Binder variants against a metallophosphoesterase from Paenibacillus

The target is a metallophosphoesterase from Paenibacillus; the sequence shown may be only one domain of it. All structures and binding effects described here were computed by a prediction model, and none was measured in a laboratory.

Target sequence: MNMNTTEVLSPDSVLVQREGNIASDMDGEKVMLNVKNGKYYNLGEVGGEIWEALASPVSIRQIAGKMQEIFEVPAEVAQQDVIDFVQNLLNEDLVSIVSGP

The binder is a 68-residue miniprotein.

Starting design: MEEVLKKAAKSMKEIISEELKNGAGKIYFSLVKFAIDEPGDEEYYKELLKELYKLYKKIKKELEELNQ

This is the structural model for those sequences.
Amino acid sequence: MNMNTTEVLSPDSVLVQREGNIASDMDGEKVMLNVKNGKYYNLGEVGGEIWEALASPVSIRQIAGKMQEIFEVPAEVAQQDVIDFVQNLLNEDLVSIVSGP
Amino acid sequence: MEEVLKKAAKSMKEIISEELKNGAGKIYFSLVKFAIDEPGDEEYYKELLKELYKLYKKIKKELEELNQ
Repeated sequence: MNMNTTEVLSPDSVLVQREGNIASDMDGEKVMLNVKNGKYYNLGEVGGEIWEALASPVSIRQIAGKMQEIFEVPAEVAQQDVIDFVQNLLNEDLVSIVSGP
Repeated sequence: MEEVLKKAAKSMKEIISEELKNGAGKIYFSLVKFAIDEPGDEEYYKELLKELYKLYKKIKKELEELNQ
């Protein structure tokens, strides 16, 4: 694990997918296999949308904006849900932080 | 491949049972941890991914039916 210790993400955190995963859409759900560590992930439909947004560097705030449109939920709920999900991706080394002290 | 799927099934049962108890309706993902101890190429891993998904759906359906 990178000791950058940005364990608390913010709406302005910018992240991007890491390489090394085989991913596919199956029945609208995103599934992935990380060959190096032998882990299978089912990100679901919503997580699949978040993952696709991370194909290029993108902020939490931008991702949450997209999710609000899809889920018709309050901005605060969408933003917290996105933070929680992206934190899980970061903990699994599936994404990396592009910028930020 | 069959041995990898057996190991995955055990992990999936544990993970999906936890998901069902939490009443998932939020943004959520399942992590299934298992060892891959066979050499493979990209074609092999694409096929493995398809089989893992099929297994996940089967187990989830079975566990949902038990909770009914």

In its predicted pose, the binder's first strand ran beside a target strand, with backbone hydrogen bonds from Ser30 to the target's Asn42 and from Val32 to its Tyr40. The loop before that strand placed Phe29 against the target's Leu43, Phe85 and Asn88. The binder's second helix covered a largely greasy surface that included the target's Ile22, Val31, Met32 and Tyr40. This design was the first reference, and each variant below was compared with the reference of its moment.

1. The first variant combined F29D in the loop with L49F in helix 2. Put simply, these replacements were predicted to make the binder stick to the target far less tightly, so the reference stayed. Phe29 had packed on the target's Leu43, Phe85 and Asn88, and Leu49 on Ile22, Ala23, Val31, Met32 and Tyr40. The variant had no reliable predicted placement, so its new contacts cannot be read. A charged Asp in place of a greasy Phe is a plausible cause, though L49F was not tested apart from it.

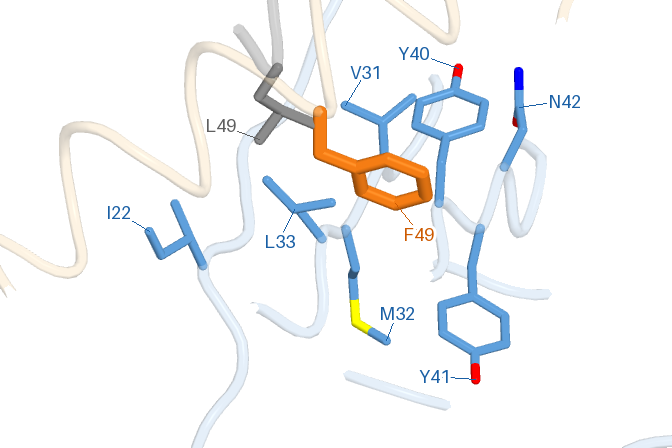
L49F, with the old side chain gray, the new one orange and target residues blue, including Ile22, Val31, Met32 and Tyr40; the variant is laid onto the earlier design's pose. The close-ups each come from a single predicted structure, whose polar contacts are dashed; a bond that most other predictions lack is treated as absent in the text.

2. M12V in helix 1 was paired with L52S in helix 2: likely a poorer binder than the reference, which was kept. Met12 and Leu52 had both packed on the target's Tyr40. The variant's pose was too uncertain to show what replaced those contacts. Both new side chains are smaller, and Ser is also polar, so weaker packing on Tyr40 may be the reason.

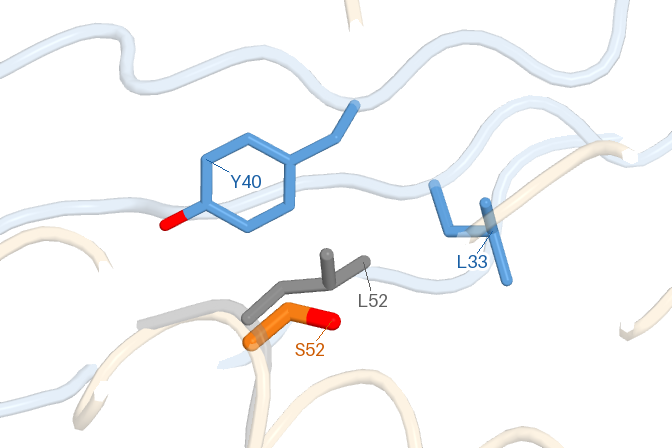
L52S, shown with the target's Leu33 and Tyr40.

3. The next variant carried V32S, F34E and Y56F. Following these replacements, the binder was predicted to bind about as strongly as before, and the reference did not change. Val32 had bonded through its backbone to the target's Tyr40 and packed on it, and Phe34 had packed there too; Ser32 and Glu34 held no steady contact. Phe56 still packed on Tyr40 and Asn42, as Tyr56 had. The contacts lost do not explain so even a result.

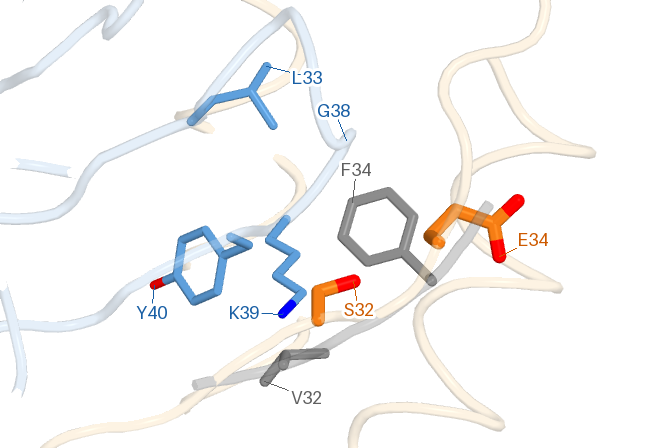
V32S and F34E, shown with the target's Leu33, Gly38, Lys39 and Tyr40.

4. Introducing K33D, L49Y and Y53F together was predicted to lower affinity for the target by a large margin, and the reference stayed. Lys33 had packed on the target's Lys39, and Leu49 on its greasy surface. Tyr53 had hydrogen-bonded to Asp27 and to the backbone of Met26. The variant's pose was not dependable. Phe lacks the hydroxyl that Tyr53 used for those bonds, which may have contributed, but the three effects cannot be separated.

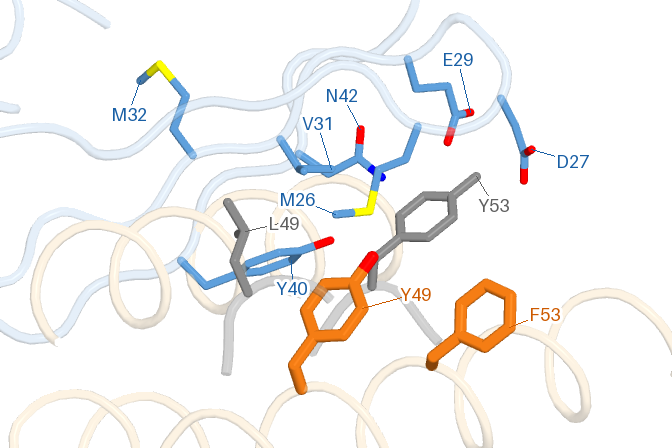
L49Y and Y53F, shown with target residues including Met26, Asp27, Met32 and Tyr40; the variant is laid onto the earlier design's pose.

5. Here I27S in the loop and L31I in strand 1 raised predicted binding, and the pair became the new reference. Ile27 had packed on the target's Val46 and Asp81, while Ser27 held nothing steadily. Ile31 packed on Tyr41 and Glu92, just as Leu31 had. The listed contacts therefore do not account for the gain.

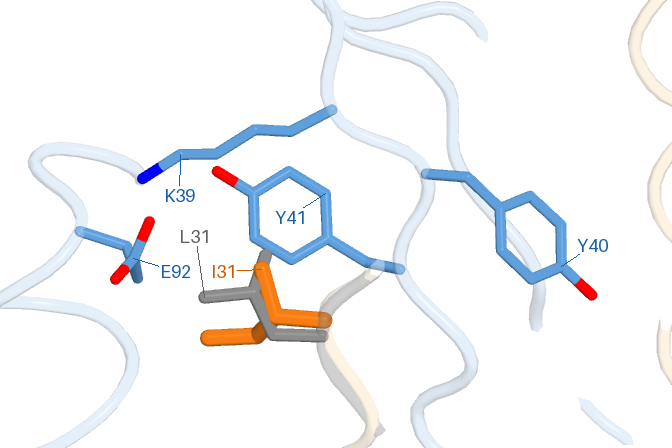
L31I, shown with the target's Lys39, Tyr40, Tyr41 and Glu92.

6. Grafting K33S and F34I onto the reference improved its predicted grip on the target, and both were carried forward. Lys33 had packed on the target's Lys39 and hydrogen-bonded to the backbone of Asn37; Ser33 only grazed Gly38 and Lys39. At position 34 the backbone bond to Gly38 survived, while the packing moved from Tyr40 to Leu33 and Gly38. Removing one positive charge from beside another may have helped.

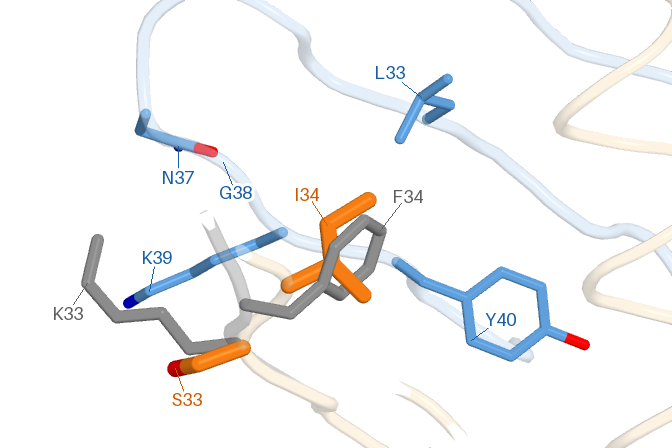
K33S and F34I, shown with the target's Leu33, Asn37, Gly38, Lys39 and Tyr40.

7. This variant joined F29A with L52M and Y56W. Put simply, it was predicted to stick to the target far less tightly, and the reference was retained. Phe29 had by now reached the target's Tyr41, Leu43, Phe85, Asn88, Leu89 and Glu92; Ala29 merely brushed Phe85. Met52 still packed on Tyr40, and Trp56 made only glancing contact. Ala is probably too short to fill the space Phe29 occupied, though the other replacements may share the blame.

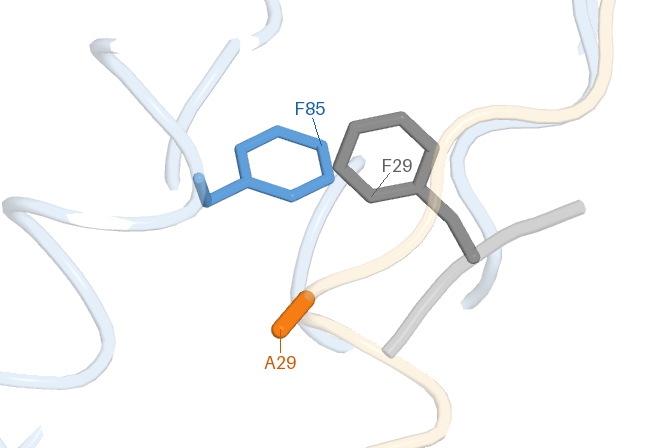
F29A, shown with the target's Phe85; the old binder is laid onto the new pose.

8. F29V came with Y56W: likely a poorer binder than the reference, which again stayed in place. Val29 kept the target's Tyr41, Leu43 and Phe85 but lost Asn88, Leu89 and Glu92. Trp56 packed on Tyr40 and Asn42, and a new salt bridge joined the binder's Lys57 to the target's Asp27. The shorter reach of Val29 is a likely factor, with Y56W as a possible partner in the loss.

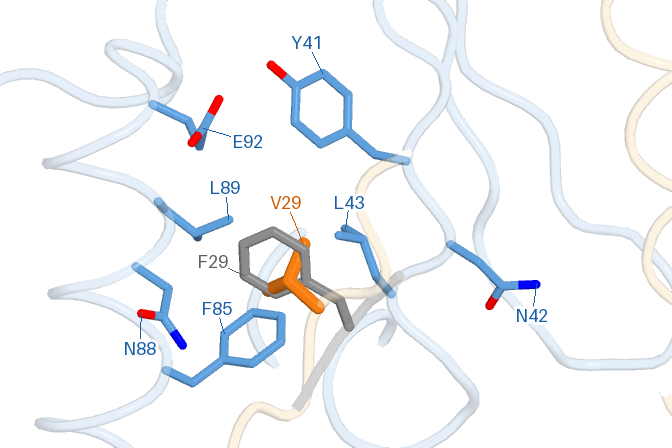
F29V, shown with target residues including Tyr41, Phe85, Asn88, Leu89 and Glu92.

9. Y28G, S30T and L49V were made together. Following them, the binder was predicted to bind the target more strongly, and all three entered the reference. Tyr28 had only touched Phe85 and Asn88 lightly, and Gly28 did the same with Asn42 and Leu43. Thr30 kept the backbone bond to Asn42. Val49 gave up Ile22 and Ala23 but held Val31, Met32, Leu33 and Tyr40. These contacts do not show where the gain arose.

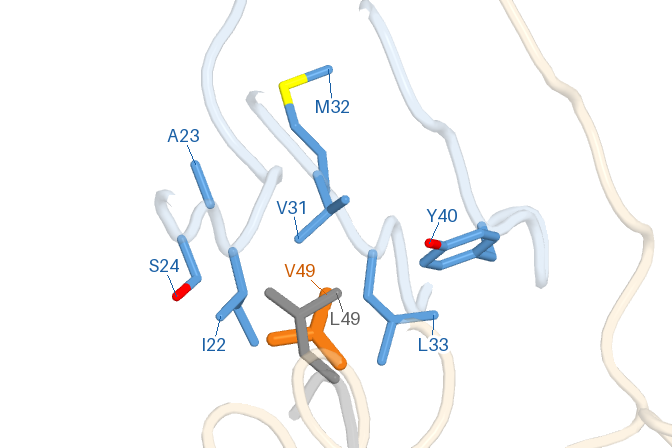
L49V, shown with target residues including Ile22, Val31, Met32, Leu33 and Tyr40.

10. Introducing I34F and K54S into the binder was predicted to lower its affinity for the target, so neither was kept. Phe34 retained the backbone bond to the target's Gly38, but its packing went from Tyr40 to Leu33. Ser54 lost the faint touch Lys54 had made on Met26. The bulkier ring may sit less comfortably here than Ile, although K54S was present too.

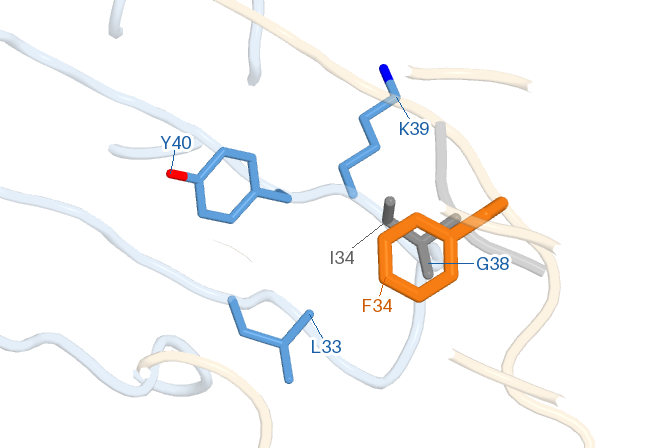
I34F, shown with the target's Leu33, Gly38, Lys39 and Tyr40.

11. Here I15V, F29M and K46N raised predicted binding, and the set became the reference. Residue 15 touched nothing on the target before or after. Met29 let go of Tyr41 and Glu92 but still packed on Leu43, Phe85, Asn88 and Leu89. Asn46 only skimmed Ile22, where Lys46 had packed. Ser27 regained a backbone hydrogen bond to Asn88. Met is long and greasy enough to suit the patch around Phe85, which may have helped.

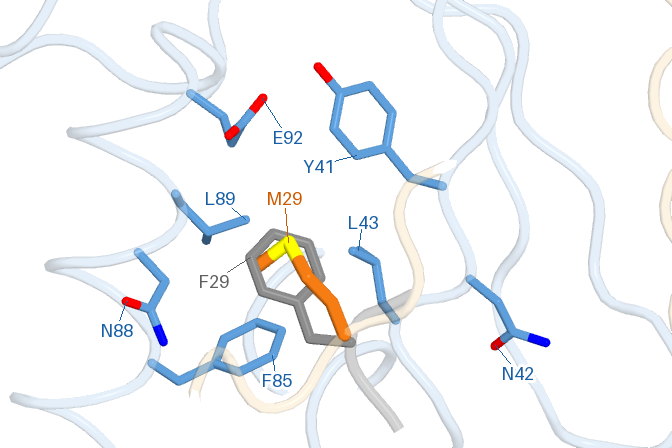
F29M, shown with target residues including Leu43, Phe85, Asn88 and Leu89.

12. Grafting G28Q, M29L and V49Y onto the reference was predicted to loosen its grip on the target greatly, and the reference stood. Leu29 kept all of Met29's contacts and added Tyr41, so the contacts do not single it out. Tyr49 held Leu33 but traded Val31, Met32 and Tyr40 for Ser24 and Met26. Its larger, more polar side chain may fit poorly where Val49 had sat.

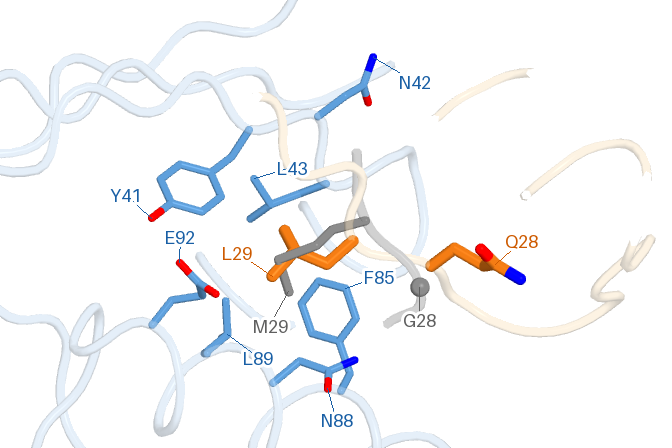
G28Q and M29L, shown with target residues including Tyr41, Leu43, Phe85 and Leu89.

13. S27M, I31N and Y45M formed the next variant. Put simply, it was predicted to stick to the target far less tightly, and it was not adopted. Met27 packed on Asp81 and Phe85, but the backbone bond from position 27 to Asn88 was gone. Asn31 kept Lys39 and Tyr41 and lost Glu92, while Met45 lost Val35. A polar Asn in place of greasy Ile31 may have hurt packing on Tyr41, but no single replacement was isolated.

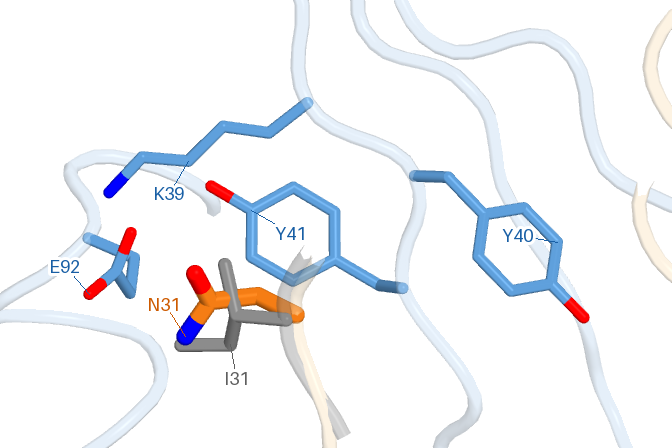
I31N, shown with the target's Lys39, Tyr40, Tyr41 and Glu92.

14. K26Y was combined with M29N: likely a much poorer binder than the reference, which was kept. Residue 26 had no steady contact in either form. Asn29 still packed on Leu43 and Phe85 but lost Asn88 and Leu89, and Ser27 lost its backbone bond to Asn88. A short, polar side chain among greasy neighbors is the likelier cause, though K26Y cannot be excluded.

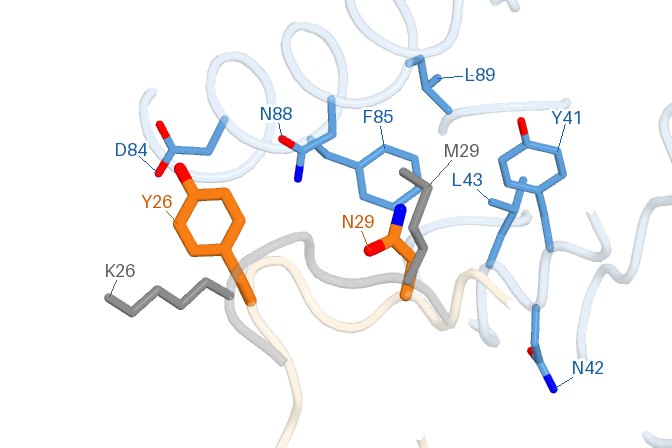
K26Y and M29N, shown with target residues including Leu43, Asp84, Phe85 and Leu89.

15. V49W and K50V were neighboring replacements in helix 2. Following them, the binder was predicted to bind the target far more weakly, and the reference did not move. Trp49 kept Val31 and Leu33 and gained Ile22, Ser24 and Met26, but left Met32 and Tyr40. Val50 held Met26 and lost Ser24. Trp is much larger than Val and may have disturbed the fit, with K50V as a possible contributor.

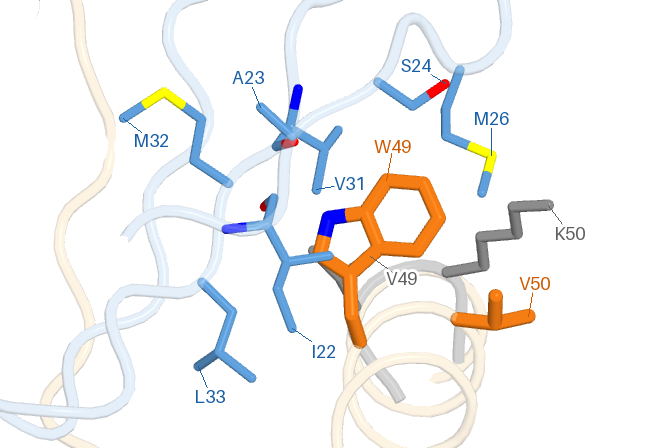
V49W and K50V, shown with target residues including Ile22, Ser24, Met26, Val31 and Leu33.

16. Introducing I31V, I36T and L52Q into the binder was predicted to lower its affinity for the target sharply, and the reference was unchanged. Val31 kept Lys39 and Tyr41 but lost Glu92. Thr36 exchanged Leu33 and Val35 for Gly38, and Gln52 still packed on Tyr40. Thr is more polar than Ile, which may suit the greasy Leu33 and Val35 less well; the separate effects remain unknown.

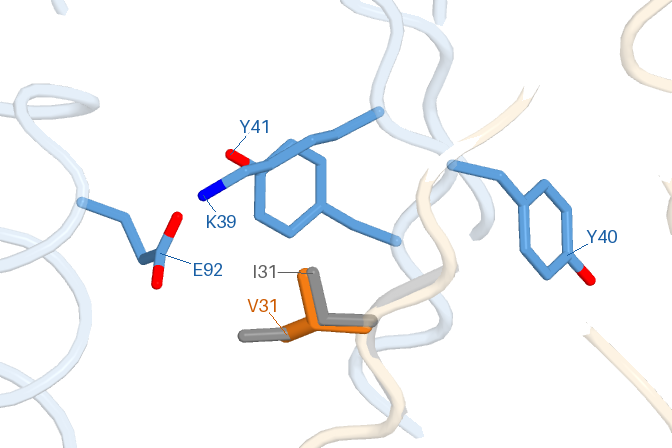
I31V, shown with the target's Lys39, Tyr40, Tyr41 and Glu92.

The best design overall was the variant from paragraph 11, predicted to bind far better than the starting design.

Final design: MEEVLKKAAKSMKEVISEELKNGAGKSGMTIVSIAIDEPGDEEYYNELVKELYKLYKKIKKELEELNQ

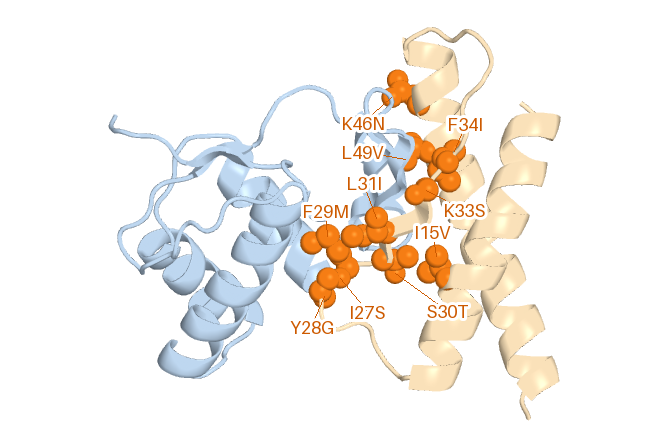
The whole final complex, with the target pale blue, the binder pale orange and the side chains that differ from the start as orange spheres.

What this target wants from a binder, as far as the predictions show, is a strand held by its backbone with fitted, greasy side chains on either side. Most replacements were tested in groups, so these lessons are tendencies.

At position 29, facing the target's Leu43, Phe85, Asn88 and Leu89, the predictions favor a long, greasy side chain. Met was in the best design, while sets with Asp, Asn, Ala or Val all lost ground. Leu also fell in a losing set, but its contacts were good, so it remains open.

At position 49, over Val31, Met32, Leu33 and Tyr40, compact Val is favored. Phe, Tyr and Trp appeared only in losing sets, so large aromatic rings are best avoided there.

At position 31, Ile is favored beside Tyr41 and Glu92; Asn and Val both lost the Glu92 contact in sets that fared much worse. At position 34, Ile looks preferable to Phe, although Glu was tolerated in one set. Ser at position 27 can offer its backbone to Asn88, and Ser at position 33 accompanied a gain beside Lys39.

In helix 2, it seems prudent to keep Tyr45 against Ile22, Leu33 and Val35, Leu52 against Tyr40, and Tyr53, which hydrogen-bonds to Asp27. Every set that altered one of them was predicted to bind worse, though none was tested alone.